Student: The target is adenylylsulfate kinase: MIVVICGPPGAGKTSIATRLRQALVLEYPTHTISLFHSDDYSRRTYERLYEEVRETGCDEIAIVDGTFYRRRWQTRFRSLSDVRVRFVYVTASLETCLARNRARAEADRIDEQGVHVVYREFSEPAADVRIDTDECSVSEAVERVVAAVRTWM

The starting minibinder is: MKFFSFLSKKQKKVFSLLLSFFKENDSDIYNSIVDFIFDPEFLSSTEDYFSMLNFMFWLFAEEVDDDELYDEVLSLVNELSDEVGYKFKIK

Predicted complex (target, then binder):
């Protein structure tokens, strides 16, 4: 199974994805639980993420953390026929996204004009789970995603 | 327009290369960038311009298949970074 954690920069995706992996390792001890971050790639990120996970087996859960703000990136992952793909859409207000991005360490901070462009141009996915981090904690968000994974397994 | 009056010859060259790439390879990104650069509240300072240019380079690095073109644009961005004292973030 592939679980895509997508949404605007500063919405809380990486925090949710990291803790989701920790929770799934404990709940599914016979599965291989992997986590891939778009931020670990310097070029052709979504092509490289796709190649990392396209052959994910039935005893594996691959968590993919990236914006996926472009519809064609979402569509490419949904086109996988031999593996189950699920989208978790993590969002917050633009004001919250900007504030959280400004609070990041300089090395991790996204250019502020990029946050504006991504937020405005975001193609809202047909998500299996929708999380608004203005309305719930990371802990509550992770519990909701774990519950959804139980239904998809 | 006011946006281009802020730009040196090298800045215009880098910007034109990136716009030409998106115009040819991704019209949706091209149209989005054009809409933003004509918004005076979005690009109101030289810092806003450099932030936008860095984001455009990030999108370019996502889509470019031509390693020679990538290296050419990267070299120009690094030269610009040294000239203006803005540290471009290259992932």
């Amino acid at each position: 199974m592939i679980v895509v954690i997508c949404g605007p920069p500063g919405a809380g995706k990486t925090s949710i994805a990291t803790r989701l992996r920790q929770a799934l390792v404990l709940e599914y001890p016979t599965h291989t639980i992997s986590l891939f971050h778009s931020d670990d790639y310097s070029r052709r990120t979504y092509e490289r993420l796709y190649e990392e996970v396209r052959e994910t087996g039935c005893d594996e859960i691959a968590i993919v953390d990236g914006t996926f703000y472009r519809r064609r990136w979402q569509t490419r992952f949904r086109s996988l026929s031999d593996v189950r793909v699920r989208f978790v859409y993590v969002t917050a207000s633009l004001e919250t996204c900007l504030a959280r991005n400004r609070a990041r360490a300089e090395a991790d901070r996204i250019d502020e004009q990029g946050v504006h462009v991504v937020y405005r141009e975001f193609s809202e996915p047909a998500a299996d789970v929708r999380i608004d981090t203005d309305e719930c904690s990371v802990s509550e968000a992770v519990e909701r995603v774990v519950a959804a994974v139980r239904t998809w397994m | 327009m006011k946006f281009f009056s802020f730009l040196s010859k090298k800045q215009k060259k880098v910007f034109s290369l990136l716009l030409s790439f998106f115009k040819e390879n991704d019209s949706d990104i091209y149209n989005s960038i054009v809409d933003f650069i004509f918004d005076p509240e979005f690009l109101s300072s030289t810092e806003d311009y450099f932030s936008m240019l860095n984001f455009m380079f990030w999108l370019f690095a996502e889509e470019v298949d031509d390693d020679e073109l990538y290296d050419e644009v990267l070299s120009l961005v690094n030269e610009l970074s040294d000239e203006v004292g803005y540290k471009f973030k290259i992932k």

Tutor: Every structure here, and every verdict on whether binding rises, falls or holds, is computed rather than measured.

Student: What does p.Phe55Leu + p.Glu63Asp + p.Tyr70Met do to the binder?

Tutor: Phe55 rests on target Gly114, Val117 and Val118, Glu63 forms salt bridges with target Arg70 and Arg72, and Tyr70 lies against target Arg43. The step is predicted to diminish binding sharply. No reliable pose emerges, so contacts cannot assign blame, and the starting design stays.

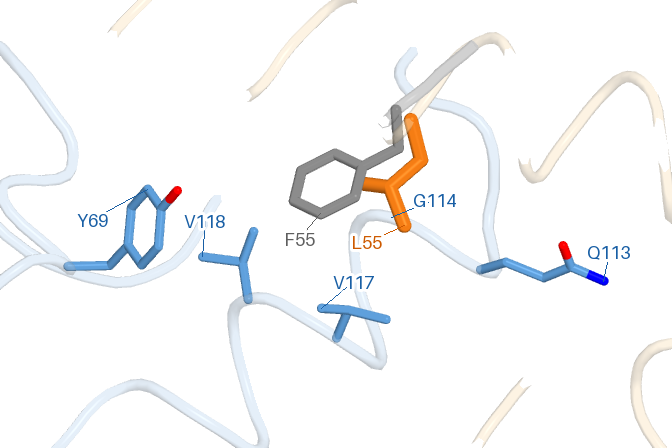
Binder p.Phe55Leu near target Gly114, Val117 and Val118, with the old side chain gray, the new orange and target residues blue. Only one of the repeated predictions is pictured each time, with dashes for its possible hydrogen bonds; only those that persist from model to model count as bonds in the text.

Student: And p.Phe38Asn + p.Phe42Lys + p.Glu63Gln?

Tutor: Phe38 has no lasting target contact, loop residue Phe42 touches target Gln113 and His116, and Glu63 has those salt bridges. Together they are predicted to boost binding, and are kept. Lys42 only grazes Gln113, while Gln63 hydrogen-bonds to target Tyr69 and Arg70 and meets Trp73. A neutral amide may suit this partly aromatic patch, though its effect isn't isolated.

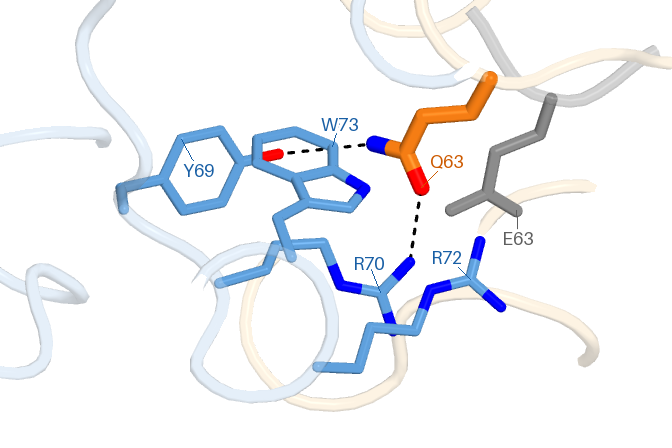
Binder p.Glu63Gln with target Tyr69, Arg70, Arg72 and Trp73.

Student: What about p.Phe55Arg + p.Glu62Gly + p.Lys91Ile?

Tutor: Phe55 covers its hydrophobic patch, Glu62 pairs backbones with target Thr45, and Lys91 forms a salt bridge with target Asp39. Predicted binding diminishes greatly, so we discard these. No dependable pose remains; burying a charge, loosening a helix and losing a salt bridge could each contribute.

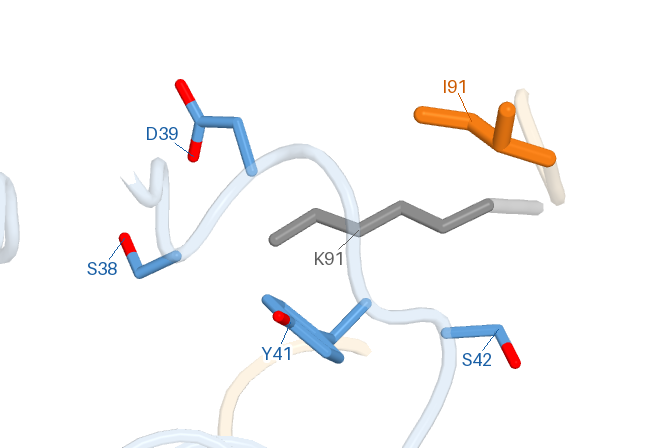
Binder p.Lys91Ile, laid onto the earlier pose, near target Asp39 and Ser42.

Student: What happens with p.Ser51Gly?

Tutor: Ser51, in helix 4, hydrogen-bonds to target Asp111. Removing its side chain is predicted to boost binding, making this the best design so far. Gly51 hardly reaches Asp111. The bond seems dispensable, but contacts don't explain the gain.

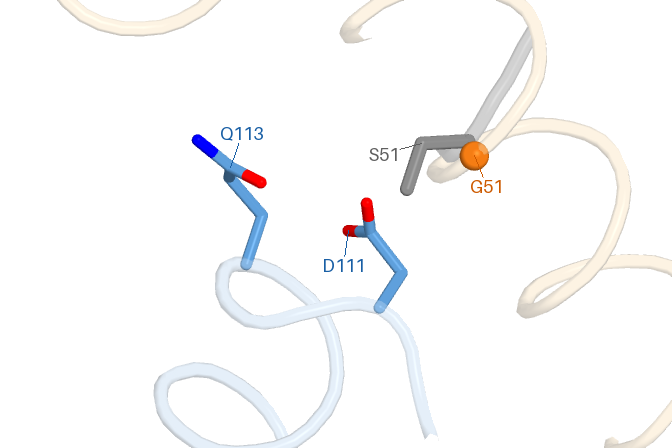
Binder p.Ser51Gly with target Asp111 and Gln113.

Student: And p.Ala61Ile?

Tutor: Ala61, also in helix 4, nestles against target Arg43 and pairs backbones with Arg44. The prediction is greatly diminished binding, so alanine stays. Ile61 keeps the backbone bond but leans on target Ser42 instead, and binder Lys91 loses its salt bridge. The branched side chain probably crowds this loop.

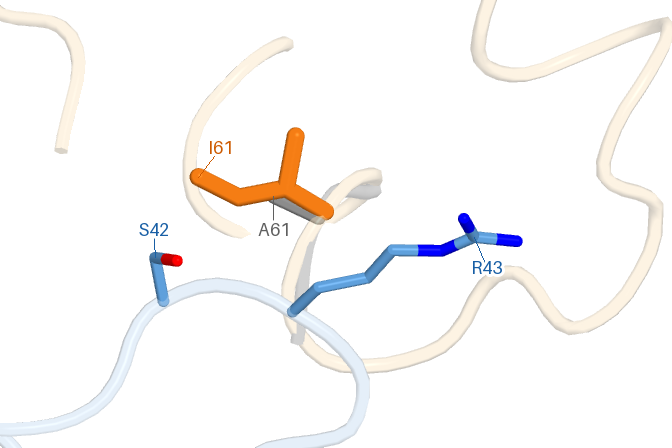
Binder p.Ala61Ile with target Ser42 and Arg43.

Student: How about p.Ile37Leu + p.Leu43Ile?

Tutor: Ile37 makes no persistent target contact, and loop residue Leu43 brushes target Gln113. The pair is predicted to boost binding and carries forward. Ile43 sits more snugly on Gln113, which may help, though Leu37, still out of contact, could act through the fold.

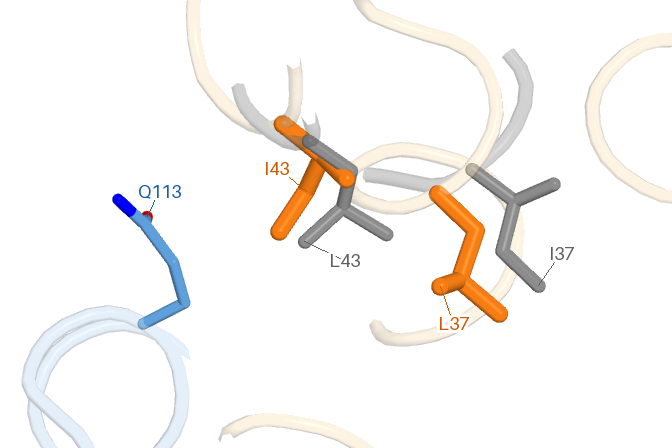
Binder p.Ile37Leu + p.Leu43Ile with target Gln113.

Student: Next, p.Phe36Thr + p.Glu62Gln + p.Val84Ser?

Tutor: Phe36, in helix 3, lies across target Gln113, His116 and Val117; Glu62 holds target Thr45; Val84 has no regular target contact. Predicted binding gets a boost, and this becomes the best design so far. Thr36 touches only Gln113, Gln62 preserves the backbone pairing, and Ser84 remains uninvolved. Binder Lys91 now bonds to target Asp39's backbone, but no clear cause stands out.

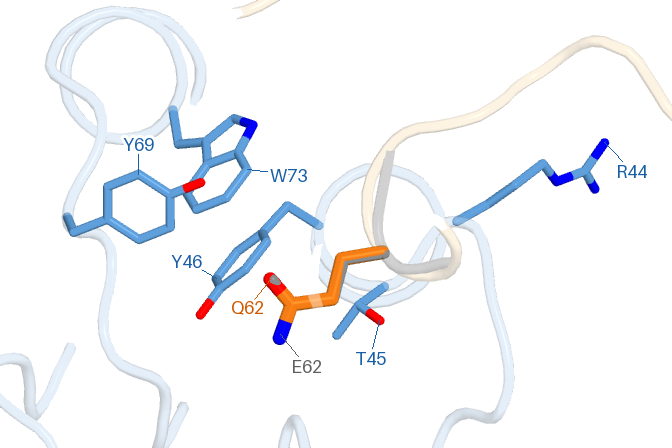
Binder p.Glu62Gln with target Arg44, Thr45 and Tyr46.

Student: What does p.Phe55Ala do?

Tutor: Phe55 still spans target Gly114, Val117 and Val118 from helix 4. Trimming it is predicted to diminish binding, so the ring stays. Ala55 only skims the surface. Binder Ile29 and Ser32 now reach Val117, but apparently cannot replace the ring's hydrophobic coverage.

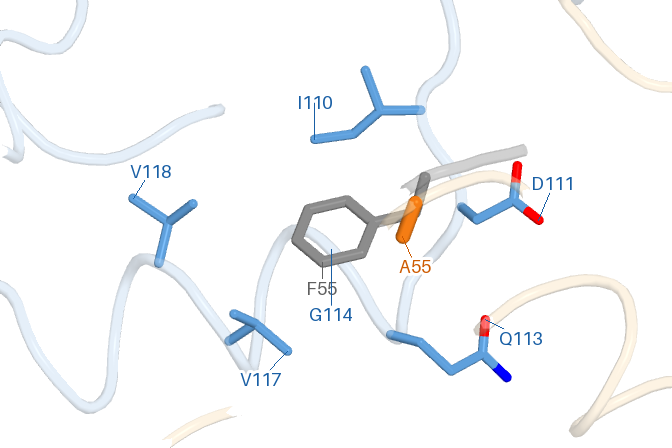
Binder p.Phe55Ala with target Gly114, Val117 and Val118.

Student: And p.Lys42Thr + p.Tyr70Asp?

Tutor: Lys42 touches target Gln113, near the like-charged Arg120, and Tyr70, in helix 5, lies on target Arg43. Binding is predicted to diminish steeply, and both are dropped. Thr42 meets Gln113 and His116, Asp70 loses Arg43, and the pose shifts. Perhaps that arginine needs a broad ring more than another acid, though either substitution could be responsible.

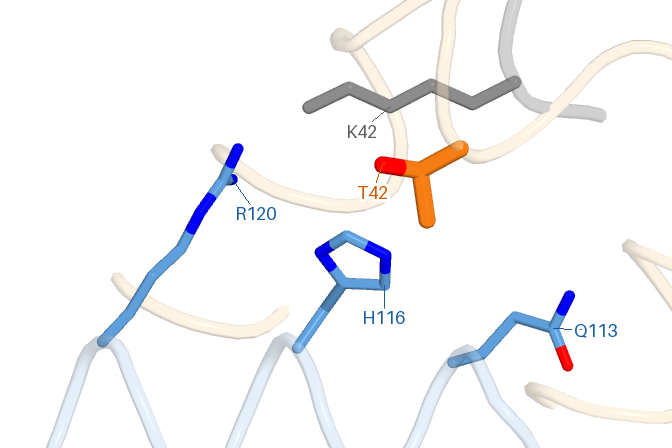
Binder p.Lys42Thr with target Gln113, His116 and Arg120.

Student: What about p.Ser32Ala + p.Gln62Tyr?

Tutor: Ser32, in helix 3, hydrogen-bonds to target Arg120 and touches Glu121; Gln62 pairs with target Thr45. This step is predicted to diminish binding and is set aside. Ala32 meets target Val117 but forfeits the hydrogen bond. Tyr62 adds backbone pairing with target Arg44, while binder Ala61 leaves target Arg43. Those losses may outweigh the gains.

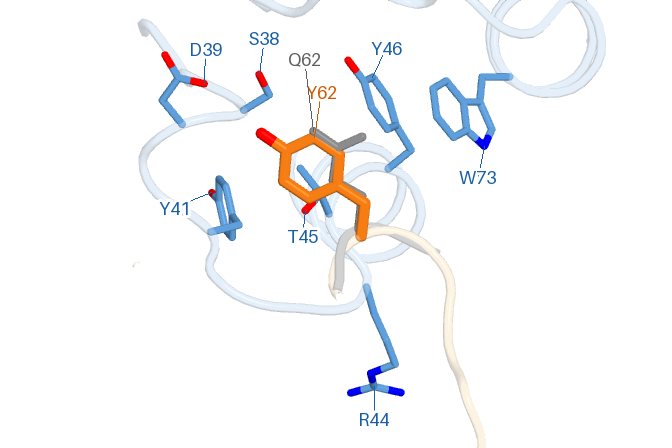
Binder p.Gln62Tyr with target Arg44, Thr45 and Trp73.

Student: And p.Ile43Gln + p.Met52Asn + p.Gln63Trp?

Tutor: Ile43 now just brushes target Gln113, Met52 presses against it, and Gln63 bonds to target Tyr69 and Arg70. Predicted binding diminishes heavily, so none is kept. Gln43 loses contact, Asn52 hydrogen-bonds to Gln113, and Trp63 keeps the Tyr69 bond but merely rests on Arg70. Binder Asn25 and Asp26 lose hydrogen bonds there too, suggesting the large ring disturbs a polar network.

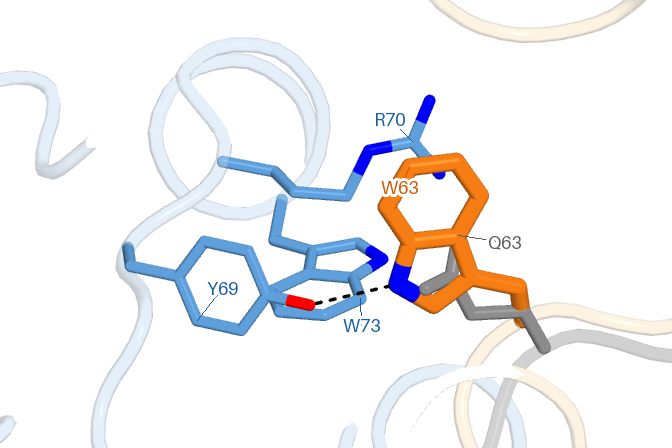
Binder p.Gln63Trp with target Tyr69, Arg70 and Trp73.

Student: How does p.Gln62His + p.Gln63Gly + p.Val64Tyr fare?

Tutor: Gln62 holds target Thr45, Gln63 bridges target Tyr69 and Arg70, and loop residue Val64 grazes target Arg43 and Arg44. The combination is predicted to diminish binding severely and is discarded. His62 adds a bond to Thr45, while Gly63 and Tyr64 engage target Arg72. Losing the hydrogen bonds to Tyr69 and Arg70 is a plausible cause.

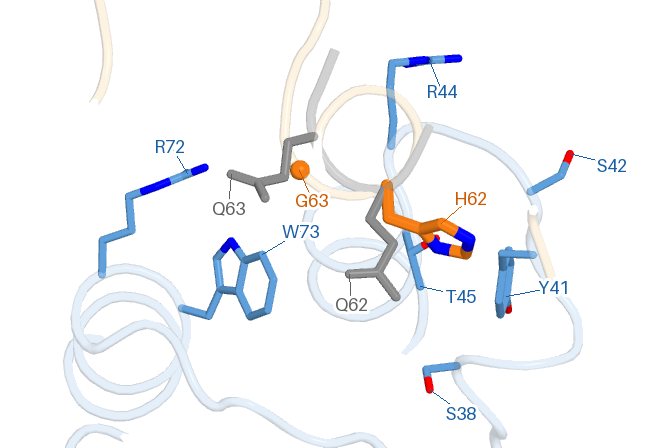
Binder p.Gln62His + p.Gln63Gly with target Thr45, Arg72 and Trp73.

Student: What of p.Ile43Thr + p.Gly51Lys + p.Ala61Pro?

Tutor: Ile43 and Gly51 lightly touch target Gln113 and Asp111 respectively, and Ala61 sits against target Arg43. Expected binding is much diminished, so the best design so far stands. Thr43 changes little, Lys51 lies on Asp111 without a salt bridge, and Pro61 keeps its backbone bond but loses Arg43. Proline may also strain the helix.

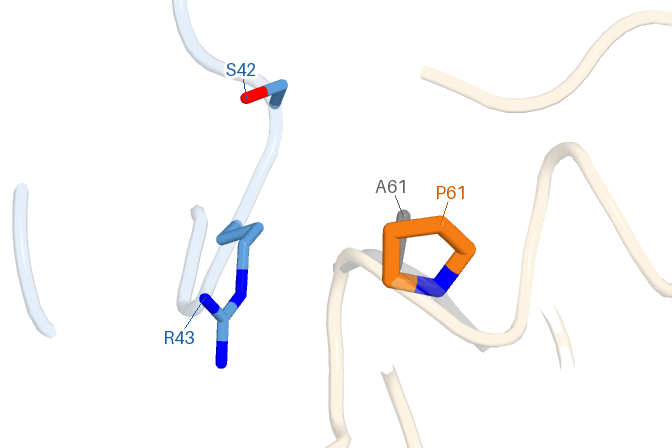
Binder p.Ala61Pro with target Ser42 and Arg43.

Student: And p.Phe50Leu + p.Ala61Ile + p.Gln62His?

Tutor: Phe50 has no stable target contact; Ala61 and Gln62 pair with the backbone of target Arg44 and Thr45. These are predicted to diminish binding and aren't retained. Leu50 stays uninvolved and His62 adds hydrogen bonds, but Ile61 trades packing on target Arg43 for a bond to its backbone. Bulk at 61 again seems unwelcome.

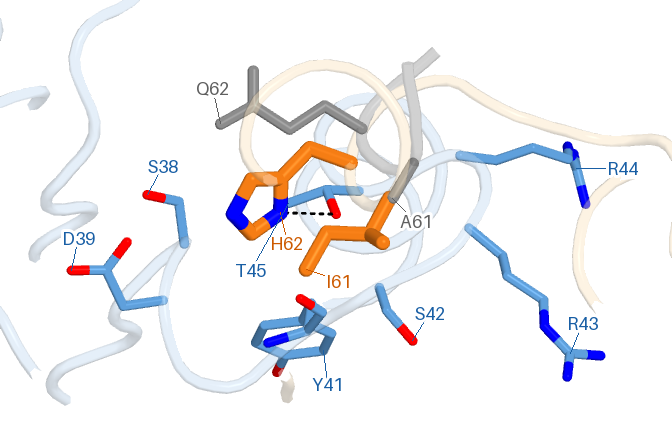
Binder p.Ala61Ile + p.Gln62His with target Arg43, Arg44 and Thr45.

Student: What about p.Ile43Val + p.Gln62His + p.Gln63Pro?

Tutor: Ile43 skims target Gln113, Gln62 holds target Thr45, and Gln63 contacts target Tyr69, Arg70 and Trp73. Binding is predicted to diminish drastically, so these go too. Val43 changes little and His62 gains bonds, but Pro63 only grazes target Arg72. The missing amide may be the cost.

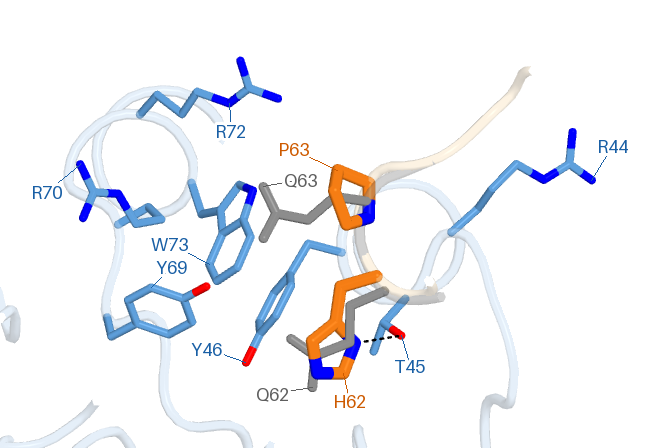
Binder p.Gln62His + p.Gln63Pro with target Thr45, Tyr69, Arg70 and Arg72.

Student: And p.Ser32Ile + p.Ala61Glu?

Tutor: Ser32 bonds to target Arg120, and Ala61 fits against target Arg43. The pair is predicted to diminish binding greatly and is dropped. Ile32 gives up that bond while touching target Val117. Glu61 bonds to Arg43's backbone but forms no salt bridge, so size may matter more than charge there.

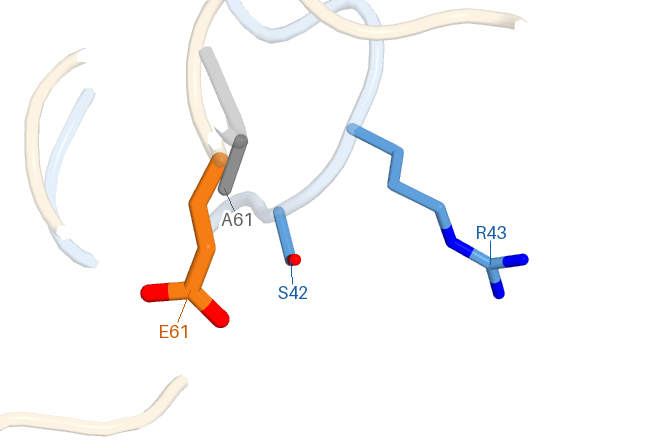
Binder p.Ala61Glu with target Ser42 and Arg43.

Student: Which design is best overall?

Tutor: The one from step seven, predicted to bind far better than the start: MKFFSFLSKKQKKVFSLLLSFFKENDSDIYNSIVDTLNDPEKISSTEDYFGMLNFMFWLFAQQVDDDELYDEVLSLVNELSDESGYKFKIK

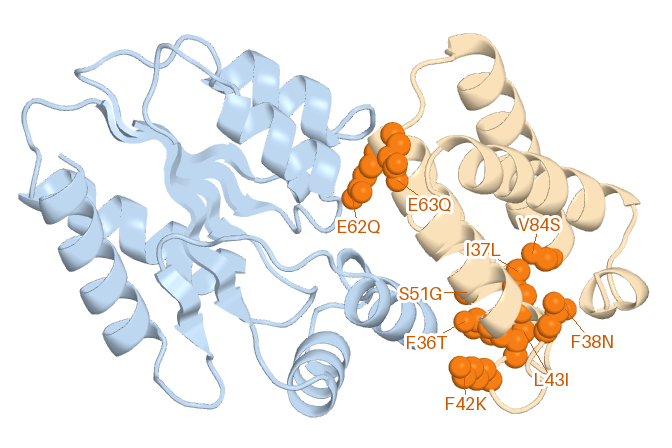
The final complex, target pale blue and binder pale orange, with side chains that differ from the start as orange spheres.

Student: So what does this target want?

Tutor: The predictions favor a large hydrophobic ring at binder position 55, covering target Gly114, Val117 and Val118; a small alanine at 61, letting the backbone at 61 and 62 pair with target Arg44 and Thr45; and glycine over serine at 51. With less certainty, since they changed only alongside other substitutions, they favor glutamine at 63 bonding to target Tyr69 and Arg70, tyrosine at 70 on target Arg43, and serine at 32 bonding to target Arg120. They argue against shrinking 55, enlarging 61, putting glycine, proline or tryptophan at 63, and chasing extra hydrogen bonds at the expense of fit.